# Reading the interface between a minibinder and N-acetylmannosamine-6-phosphate 2-epimerase

Target sequence: MIDILGDLRGGLAVSCQAAEDSRLHQTHHIVAFARAAIMDGAKDVRIAGIADFADVCGSVTVPVIGITKIAQAATDVYITPSLSDVRKLCEAGADIVAFDATKRPRPSSVPELIAEIRWAGRIVMADISTLDEAAEAMDARADFVGTTPSGYAPYSAQVTSPDFVLMRELSSAWIPLRLRRADL

Starting binder sequence: MKIFKQIYKVLKEILGPDELGKINVKFYEEIDDSDPRYKRLLLKVVDPPDPNYDLEIEAFNPIIID

The two are predicted to dock like this:
Amino acid sequence: MIDILGDLRGGLAVSCQAAEDSRLHQTHHIVAFARAAIMDGAKDVRIAGIADFADVCGSVTVPVIGITKIAQAATDVYITPSLSDVRKLCEAGADIVAFDATKRPRPSSVPELIAEIRWAGRIVMADISTLDEAAEAMDARADFVGTTPSGYAPYSAQVTSPDFVLMRELSSAWIPLRLRRADL
Amino acid sequence: MKIFKQIYKVLKEILGPDELGKINVKFYEEIDDSDPRYKRLLLKVVDPPDPNYDLEIEAFNPIIID
Repeated sequence: MIDILGDLRGGLAVSCQAAEDSRLHQTHHIVAFARAAIMDGAKDVRIAGIADFADVCGSVTVPVIGITKIAQAATDVYITPSLSDVRKLCEAGADIVAFDATKRPRPSSVPELIAEIRWAGRIVMADISTLDEAAEAMDARADFVGTTPSGYAPYSAQVTSPDFVLMRELSSAWIPLRLRRADL
Repeated sequence: MKIFKQIYKVLKEILGPDELGKINVKFYEEIDDSDPRYKRLLLKVVDPPDPNYDLEIEAFNPIIID
């Protein structure tokens, strides 16, 4: 049994994505980019779409984070927005499922999405933009969080640099304090 | 940046020199000044001549909840 979470700690995950109509979005191109990312030192790859995800999983030995990108009429949430999307990723063999865990309207709630991933026995990655969103995901038992603004909501694309302050606050605020009782 | 060497090589192999010359590939690197374990790197085709050249490769650090 590989400790997927331990292997990711301090490492880089690499997302390989192209628009559906891109010259660069044939499945074998996405597989080639994923393999190249691993050769470049990625500890994990993040792949959008069931078909690309399945082919990458069959072609690499590192953990693969699965997402879907499904446009919604009533909301700007499109990263793994529904229980149906979670189920499709789990059926395709995802070890890690990622989803948009922001405080925006969505077809399925954050706790519902997390519960579905956990019931399938898979690892939960919650994409968040604030400490409050991360706290709610943690309370619902997410396994780790991402703060990647590119490829998410339009407001996240307005952030010109990564939110390293948020990342450090997350590491500080939620690392459990180990109370070691030294016998006095 | 080392993480994009093989990725860029694949891009060159898919497109070839003529097609590669028609697109604008940009690399972005942000490294946390206080803790260099935290970084975000991006390879992106910017302002593509049409949507057929969209590509985004992003390296990031996930935050593990212990």

The target was N-acetylmannosamine-6-phosphate 2-epimerase from the Rhizobium/Agrobacterium group, and the binder was a 66-residue miniprotein. In the starting model, the binder's first helix lay against target Leu24, Phe33 and Ala36, while its third strand paired with the target strand running from Ala13 to Gln17. Its other strands and the loop between them approached target Pro162, Phe164 and Arg168, and its C-terminal tail ran past target Phe144 and Val145.

All structures were computed, and each mutation's effect was inferred from the predicted interface rather than measured. Each variant was built on the current lead, the best design up to that point, and compared with it.

## The central loop, strands and tail

The first variant carried Y38L, which was predicted to be harmless. In the binder's central loop, Tyr38 had rested against target Phe164 and Met167 and formed a hydrogen bond with target Ser171. Leucine kept the nonpolar contacts but lost the bond, suggesting that the hydroxyl added little. The starting design remained the current lead.

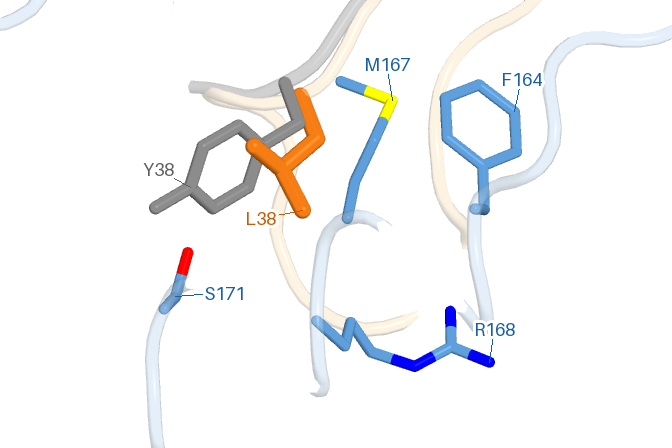
Y38L beside target Phe164, Met167, Arg168 and Ser171, with the old side chain in gray, the new one in orange and target residues in blue. Throughout, dashed lines are the polar contacts of just the one model drawn; the text goes by what most predictions agree on, which may be fewer bonds.

With I14T, F60V and I64R together, predicted affinity was lower. Binder Thr14, in the first helix, no longer reached target Phe33. Binder Val60 kept the backbone pairing with target Ala13 but lost the ring's packing against Ala13, Arg46 and Met125. In the tail, Arg64 gave up packing on target Leu5 and Leu8 and brought a positive charge near target Arg9, whose salt bridge to binder Asp66 disappeared. Any of these losses could have contributed.

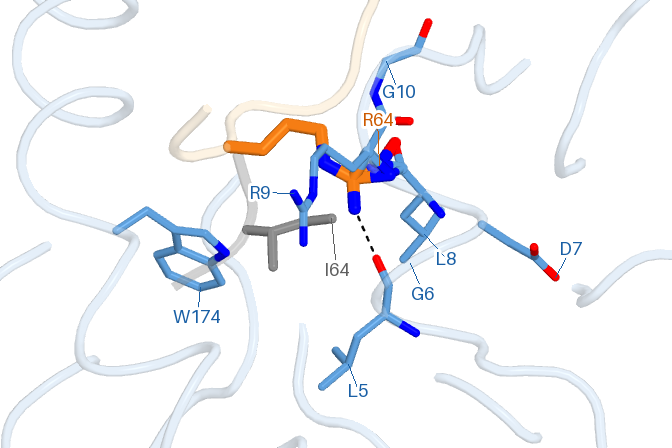
I64R with target residues Leu5 to Gly10 and Trp174.

The combination L11E, E30D and F60V was predicted to be very harmful. The binder could not be placed reliably, so there were no new contacts to interpret. Binder Leu11 had faced target Leu24 and Phe33, a greasy surface likely to disfavor a carboxylate, but the shorter side chains at positions 30 and 60 may also have mattered.

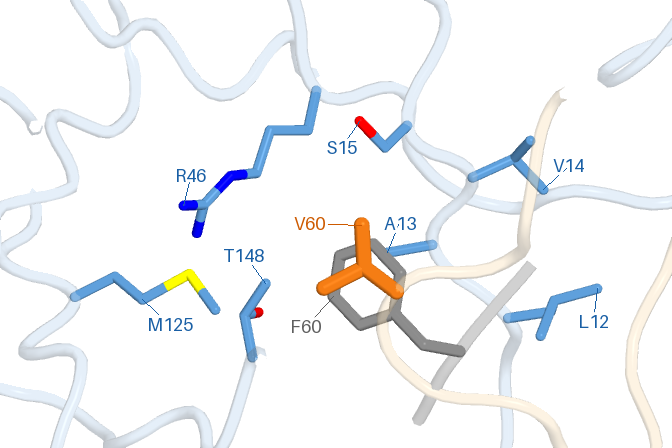
F60V with target Ala13, Arg46, Met125 and nearby residues.

Next came E30F, S34K and E56R, and predicted affinity was higher. In the binder's first strand, Glu30 had touched target Pro162 and Phe164; phenylalanine kept both and spread across Val159, Thr160 and Ser161. A broad ring can cover such a loop without the cost of burying a charge. Binder Lys34 leaned on target Arg168 despite their like charges, and binder Arg56 retained the backbone pairing with target Gln17. This variant alone could not apportion the credit, and all three mutations were carried forward as the current lead.

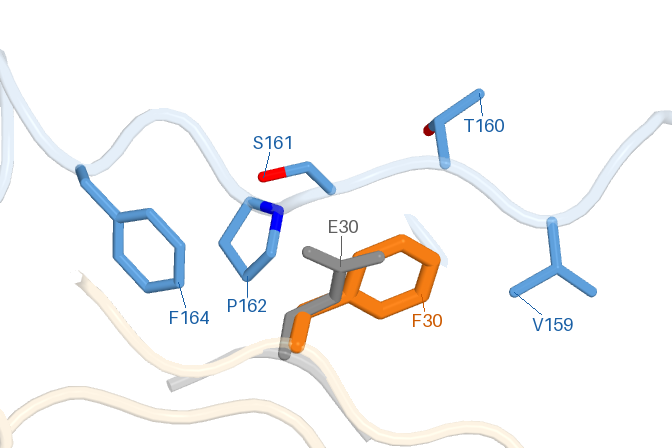
E30F with target Val159, Thr160, Ser161, Pro162 and Phe164.

I65P, in the tail, was predicted to be helpful. In the current lead, binder Ile65 had only grazed target Trp174. Proline settled against target Phe144, Trp174 and Arg178, and its backbone formed a hydrogen bond with target Arg9. Proline restricts backbone motion and sits well against aromatic rings, so it may have both steadied the tail and improved its fit. The mutation joined the current lead.

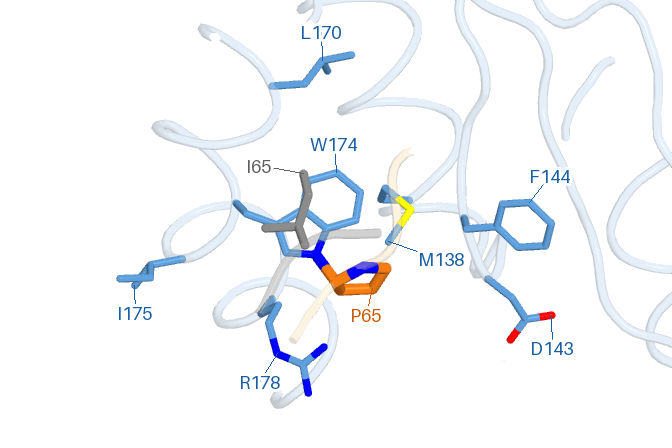
I65P among target residues including Phe144, Trp174 and Arg178.

Y38L was then tried on this new background and left predicted affinity about the same. Leucine preserved the packing against target Phe164, Met167 and Arg168 while again losing the bond to Ser171. Nonpolar contact seemed sufficient here in both backgrounds, but with no gain, the binder kept Tyr38.

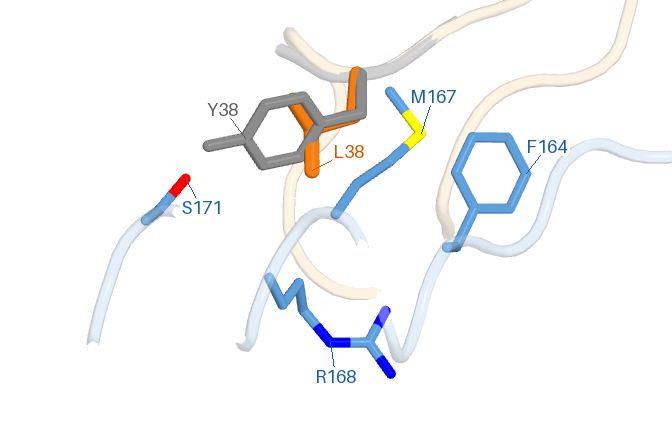
Y38L with target Phe164, Met167, Arg168 and Ser171.

Predicted affinity was much lower with the single mutation D32R. Binder Asp32, in the central loop, had formed a salt bridge with target Arg168. Arginine still touched target Phe164, but it placed a positive charge beside Arg168, and binder Lys34 lost contact with that residue too. Turning an attraction into a repulsion was the likeliest cause.

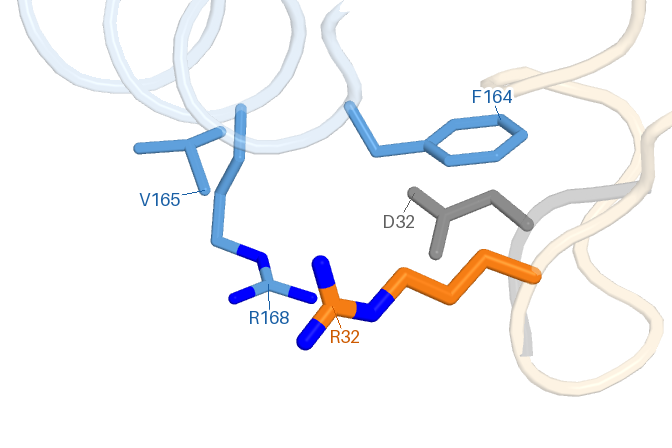
D32R next to target Phe164, Val165 and Arg168.

## The first helix, the paired strand and their surroundings

A variant combining Q6N, P62L and I64F had lower predicted affinity. Binder Asn6 kept the helix's contacts and added a hydrogen bond to target Asp40. In the tail, Leu62 additionally reached target Met125, and Phe64 touched the same residues as isoleucine had. Farther away, binder Asn52 lost its contacts with target Asp21 and Ser22. These changes did not clearly explain the result, although losing a rigid proline or crowding the tail might have been costly.

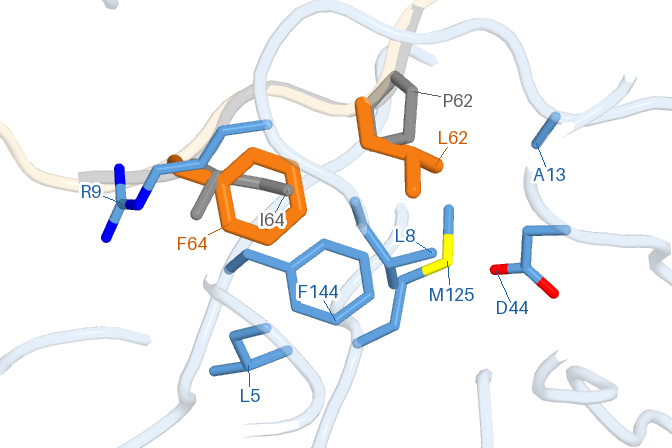
P62L and I64F with target residues including Leu5, Leu8, Arg9, Met125 and Phe144.

Together, D32I, R40E and F60S were predicted to be strongly harmful. Binder Ile32 could not form the salt bridge with target Arg168. In the second strand, Arg40 had bonded to the backbone of target Thr160 and touched Pro162, whereas glutamate found no lasting partner. Binder Ser60 kept its backbone pairing but no longer covered target Ala13 and Met125. The whole binder also shifted, so no single loss could be blamed.

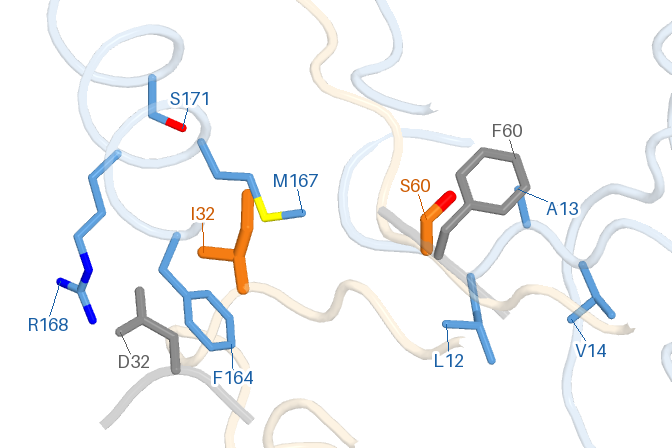
F60S and D32I with target residues including Ala13, Phe164, Met167 and Arg168.

L55F, I57L and F60G, all in the binder's third strand, gave much lower predicted affinity. Phe55 still met target Leu24 and Phe33, while binder Leu57 traded target Phe33 for Val14. Glycine at position 60 left only the backbone bond to target Ala13. Because glycine offers no side chain for packing and tends to destabilize strands, it was a plausible culprit, though it was not tested alone.

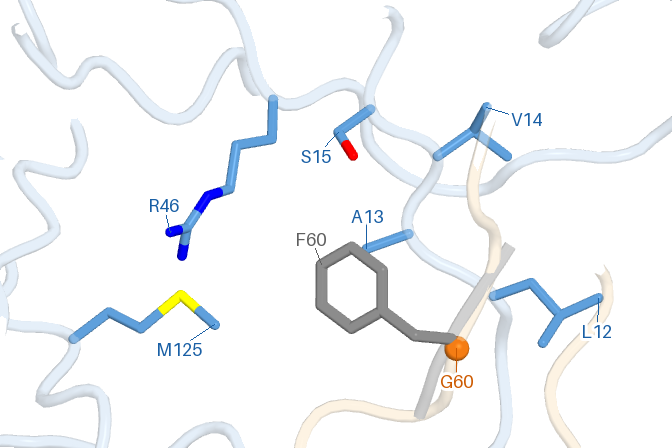
F60G with target Leu12 to Ser15, Arg46 and Met125.

Q6E made little difference to predicted affinity. In the first helix, glutamate kept the packing against target Ala36, Met39 and Asp40 and the backbone hydrogen bond to Asp40. The nearby like charge of Asp40 was apparently tolerated, perhaps because a flexible side chain can turn toward water. The current lead retained Gln6.

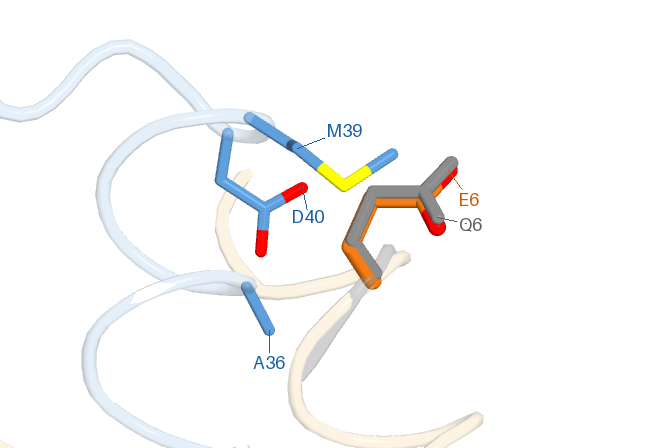
Q6E beside target Ala36, Met39 and Asp40.

R56E, which restored the starting residue, was predicted to be harmless. Either residue paired with target Gln17 through the backbone, an interaction that does not require a particular charge. This suggested that E56R had contributed little to the earlier gain, leaving E30F and S34K as the candidates. Arg56 stayed in the binder.

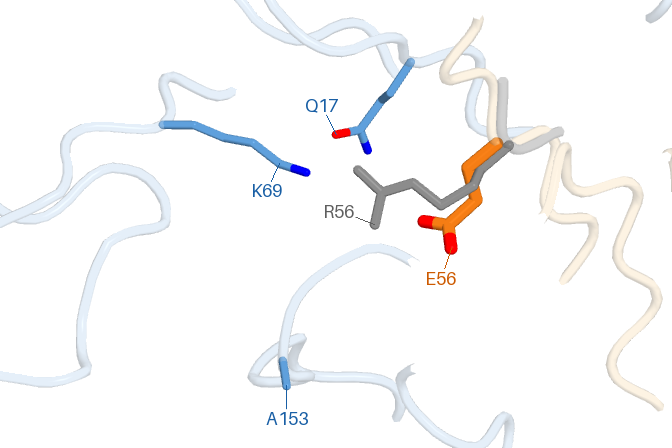
R56E with target Gln17, Lys69 and Ala153.

Predicted affinity was essentially unchanged by I3T. Binder Ile3, just ahead of the first helix, had rested on target Asp40, which threonine scarcely reached. Contact between a hydrocarbon side chain and an acidic residue probably offered little to lose. The mutation was not adopted.

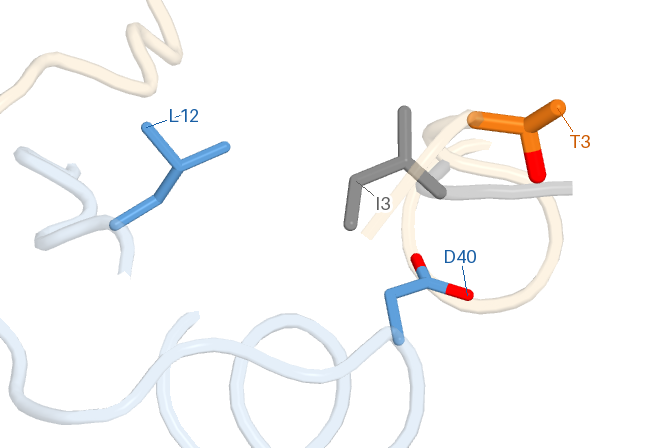
I3T near target Leu12 and Asp40.

## Nonpolar surfaces along the tail, sheet and helix

The tail mutation I63F was predicted to be harmful. Like isoleucine, phenylalanine paired with the backbone of target Val145 and touched Val145, Met167 and Leu170, and it also reached Trp174. However, binder Asn61 lost its packing on target Met167, as did binder Pro62 on target Ala13. The larger ring may have displaced its neighbors, so that an extra contact came with a poorer overall fit.

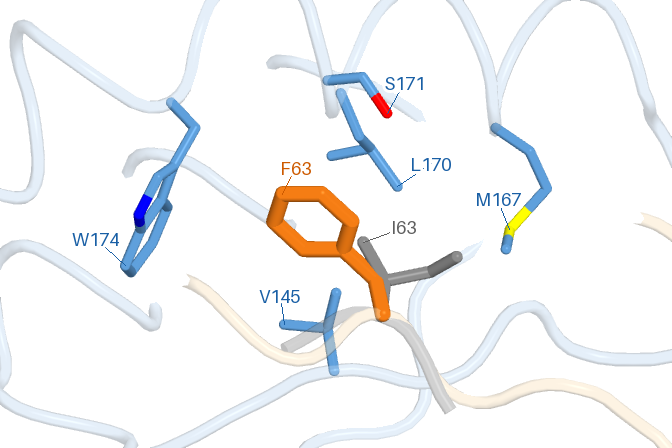
I63F among target Val145, Met167, Leu170, Ser171 and Trp174.

When F30G, K39W and F60D were combined, predicted affinity was far lower. Binder Gly30 lost nearly all contact with the target's Val159 to Phe164 stretch, while binder Trp39 met target Leu12 just as lysine had. Binder Asp60 kept its backbone pairing but exchanged the packing on target Ala13 and Met125 for Leu179. The binder moved on the target, plausibly because both phenylalanine rings had gone.

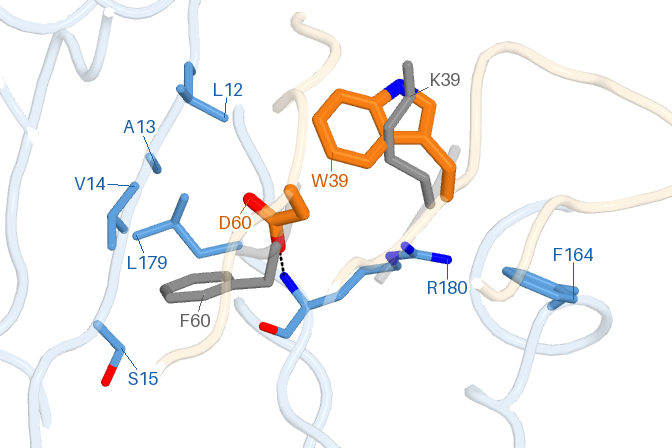
F60D and K39W with target residues including Leu12, Ala13 and Leu179.

E58V was predicted to be neutral. This third-strand position bonded to target Ser15 through its backbone, and valine did so as well. As at binder position 56, the main chain seemed to matter more than the side chain. The current lead kept Glu58.

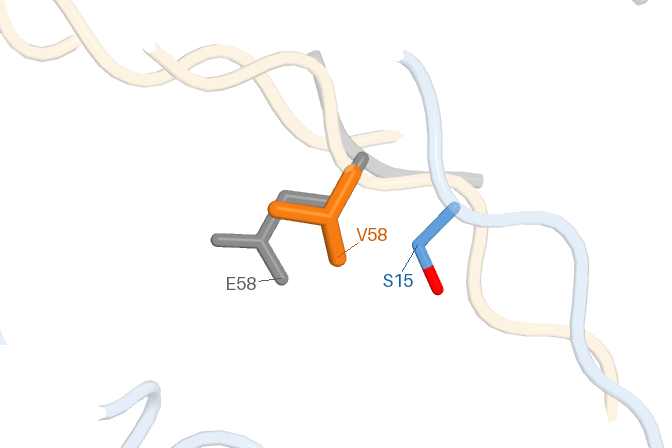
E58V opposite target Ser15.

On its own, F30L lowered predicted affinity. Leucine retained target Pro162 but lost Val159, Thr160, Ser161 and Phe164. Hydrophobicity alone therefore seemed insufficient at binder position 30, where the ring's breadth probably mattered. This supported a role for Phe30 in the earlier gain, although the effect of S34K remained unknown.

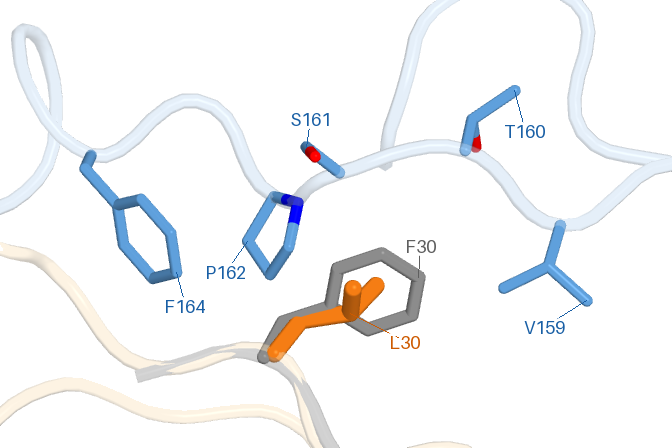
F30L with target Val159 to Pro162 and Phe164.

The mutation L15A was predicted to be harmful. At the end of the binder's first helix, Leu15 had lain against target Arg23 and Leu24, whereas alanine made no consistent contact. Its methyl group was probably too short to reach the target's leucine or the hydrocarbon stem of its arginine.

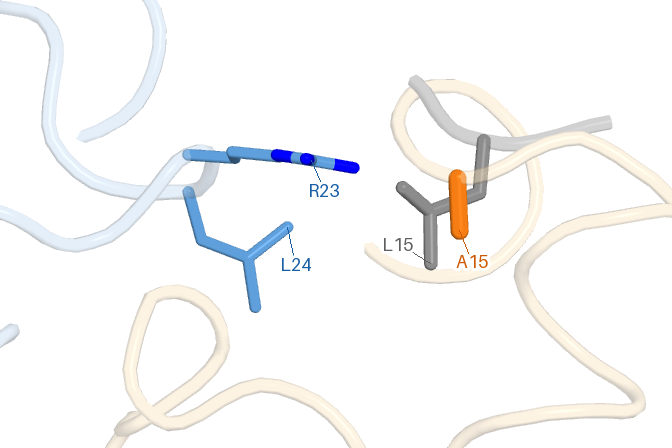
L15A beside target Arg23 and Leu24.

## The whole interface

The best design overall carried E30F, S34K, E56R and I65P. Its predicted affinity was higher than that of the starting design, and its interface was modelled with confidence.

Final binder sequence: MKIFKQIYKVLKEILGPDELGKINVKFYEFIDDKDPRYKRLLLKVVDPPDPNYDLRIEAFNPIIPD

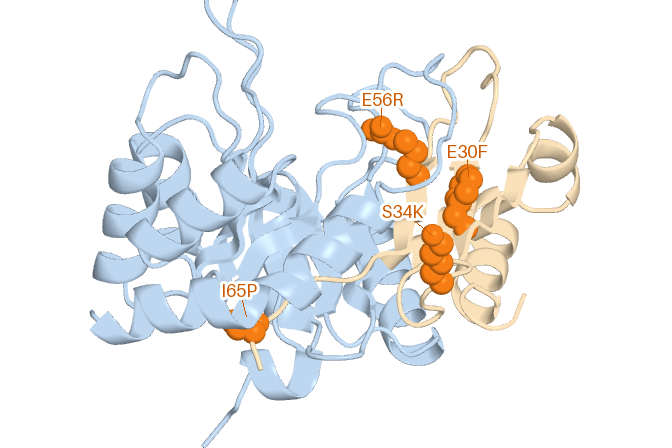
The final complex, with the target in pale blue, the binder in pale orange and the side chains that differ from the start as orange spheres.

The predictions favored a binder that paired a strand with target Ala13 to Gln17 and surrounded it with well-fitted side chains. Single mutations gave the clearest guidance: a broad aromatic ring at binder position 30, an acidic residue at 32 facing target Arg168, leucine rather than alanine at 15, isoleucine rather than phenylalanine at 63, and proline at 65. Binder Phe60 also looked worth keeping, since every variant that replaced it had lower predicted affinity, though it never changed alone. Support for binder Leu11, Ile14, Ile57, Pro62 and Ile64 likewise came only from their contacts and from combined mutations.

Binder positions 3, 6, 38, 56 and 58 tolerated the single substitutions tried. The predictions argued against a positive charge at position 32, extra bulk at 63, and trimming the side chains that covered target Leu24 or the loop from Val159 to Pro162.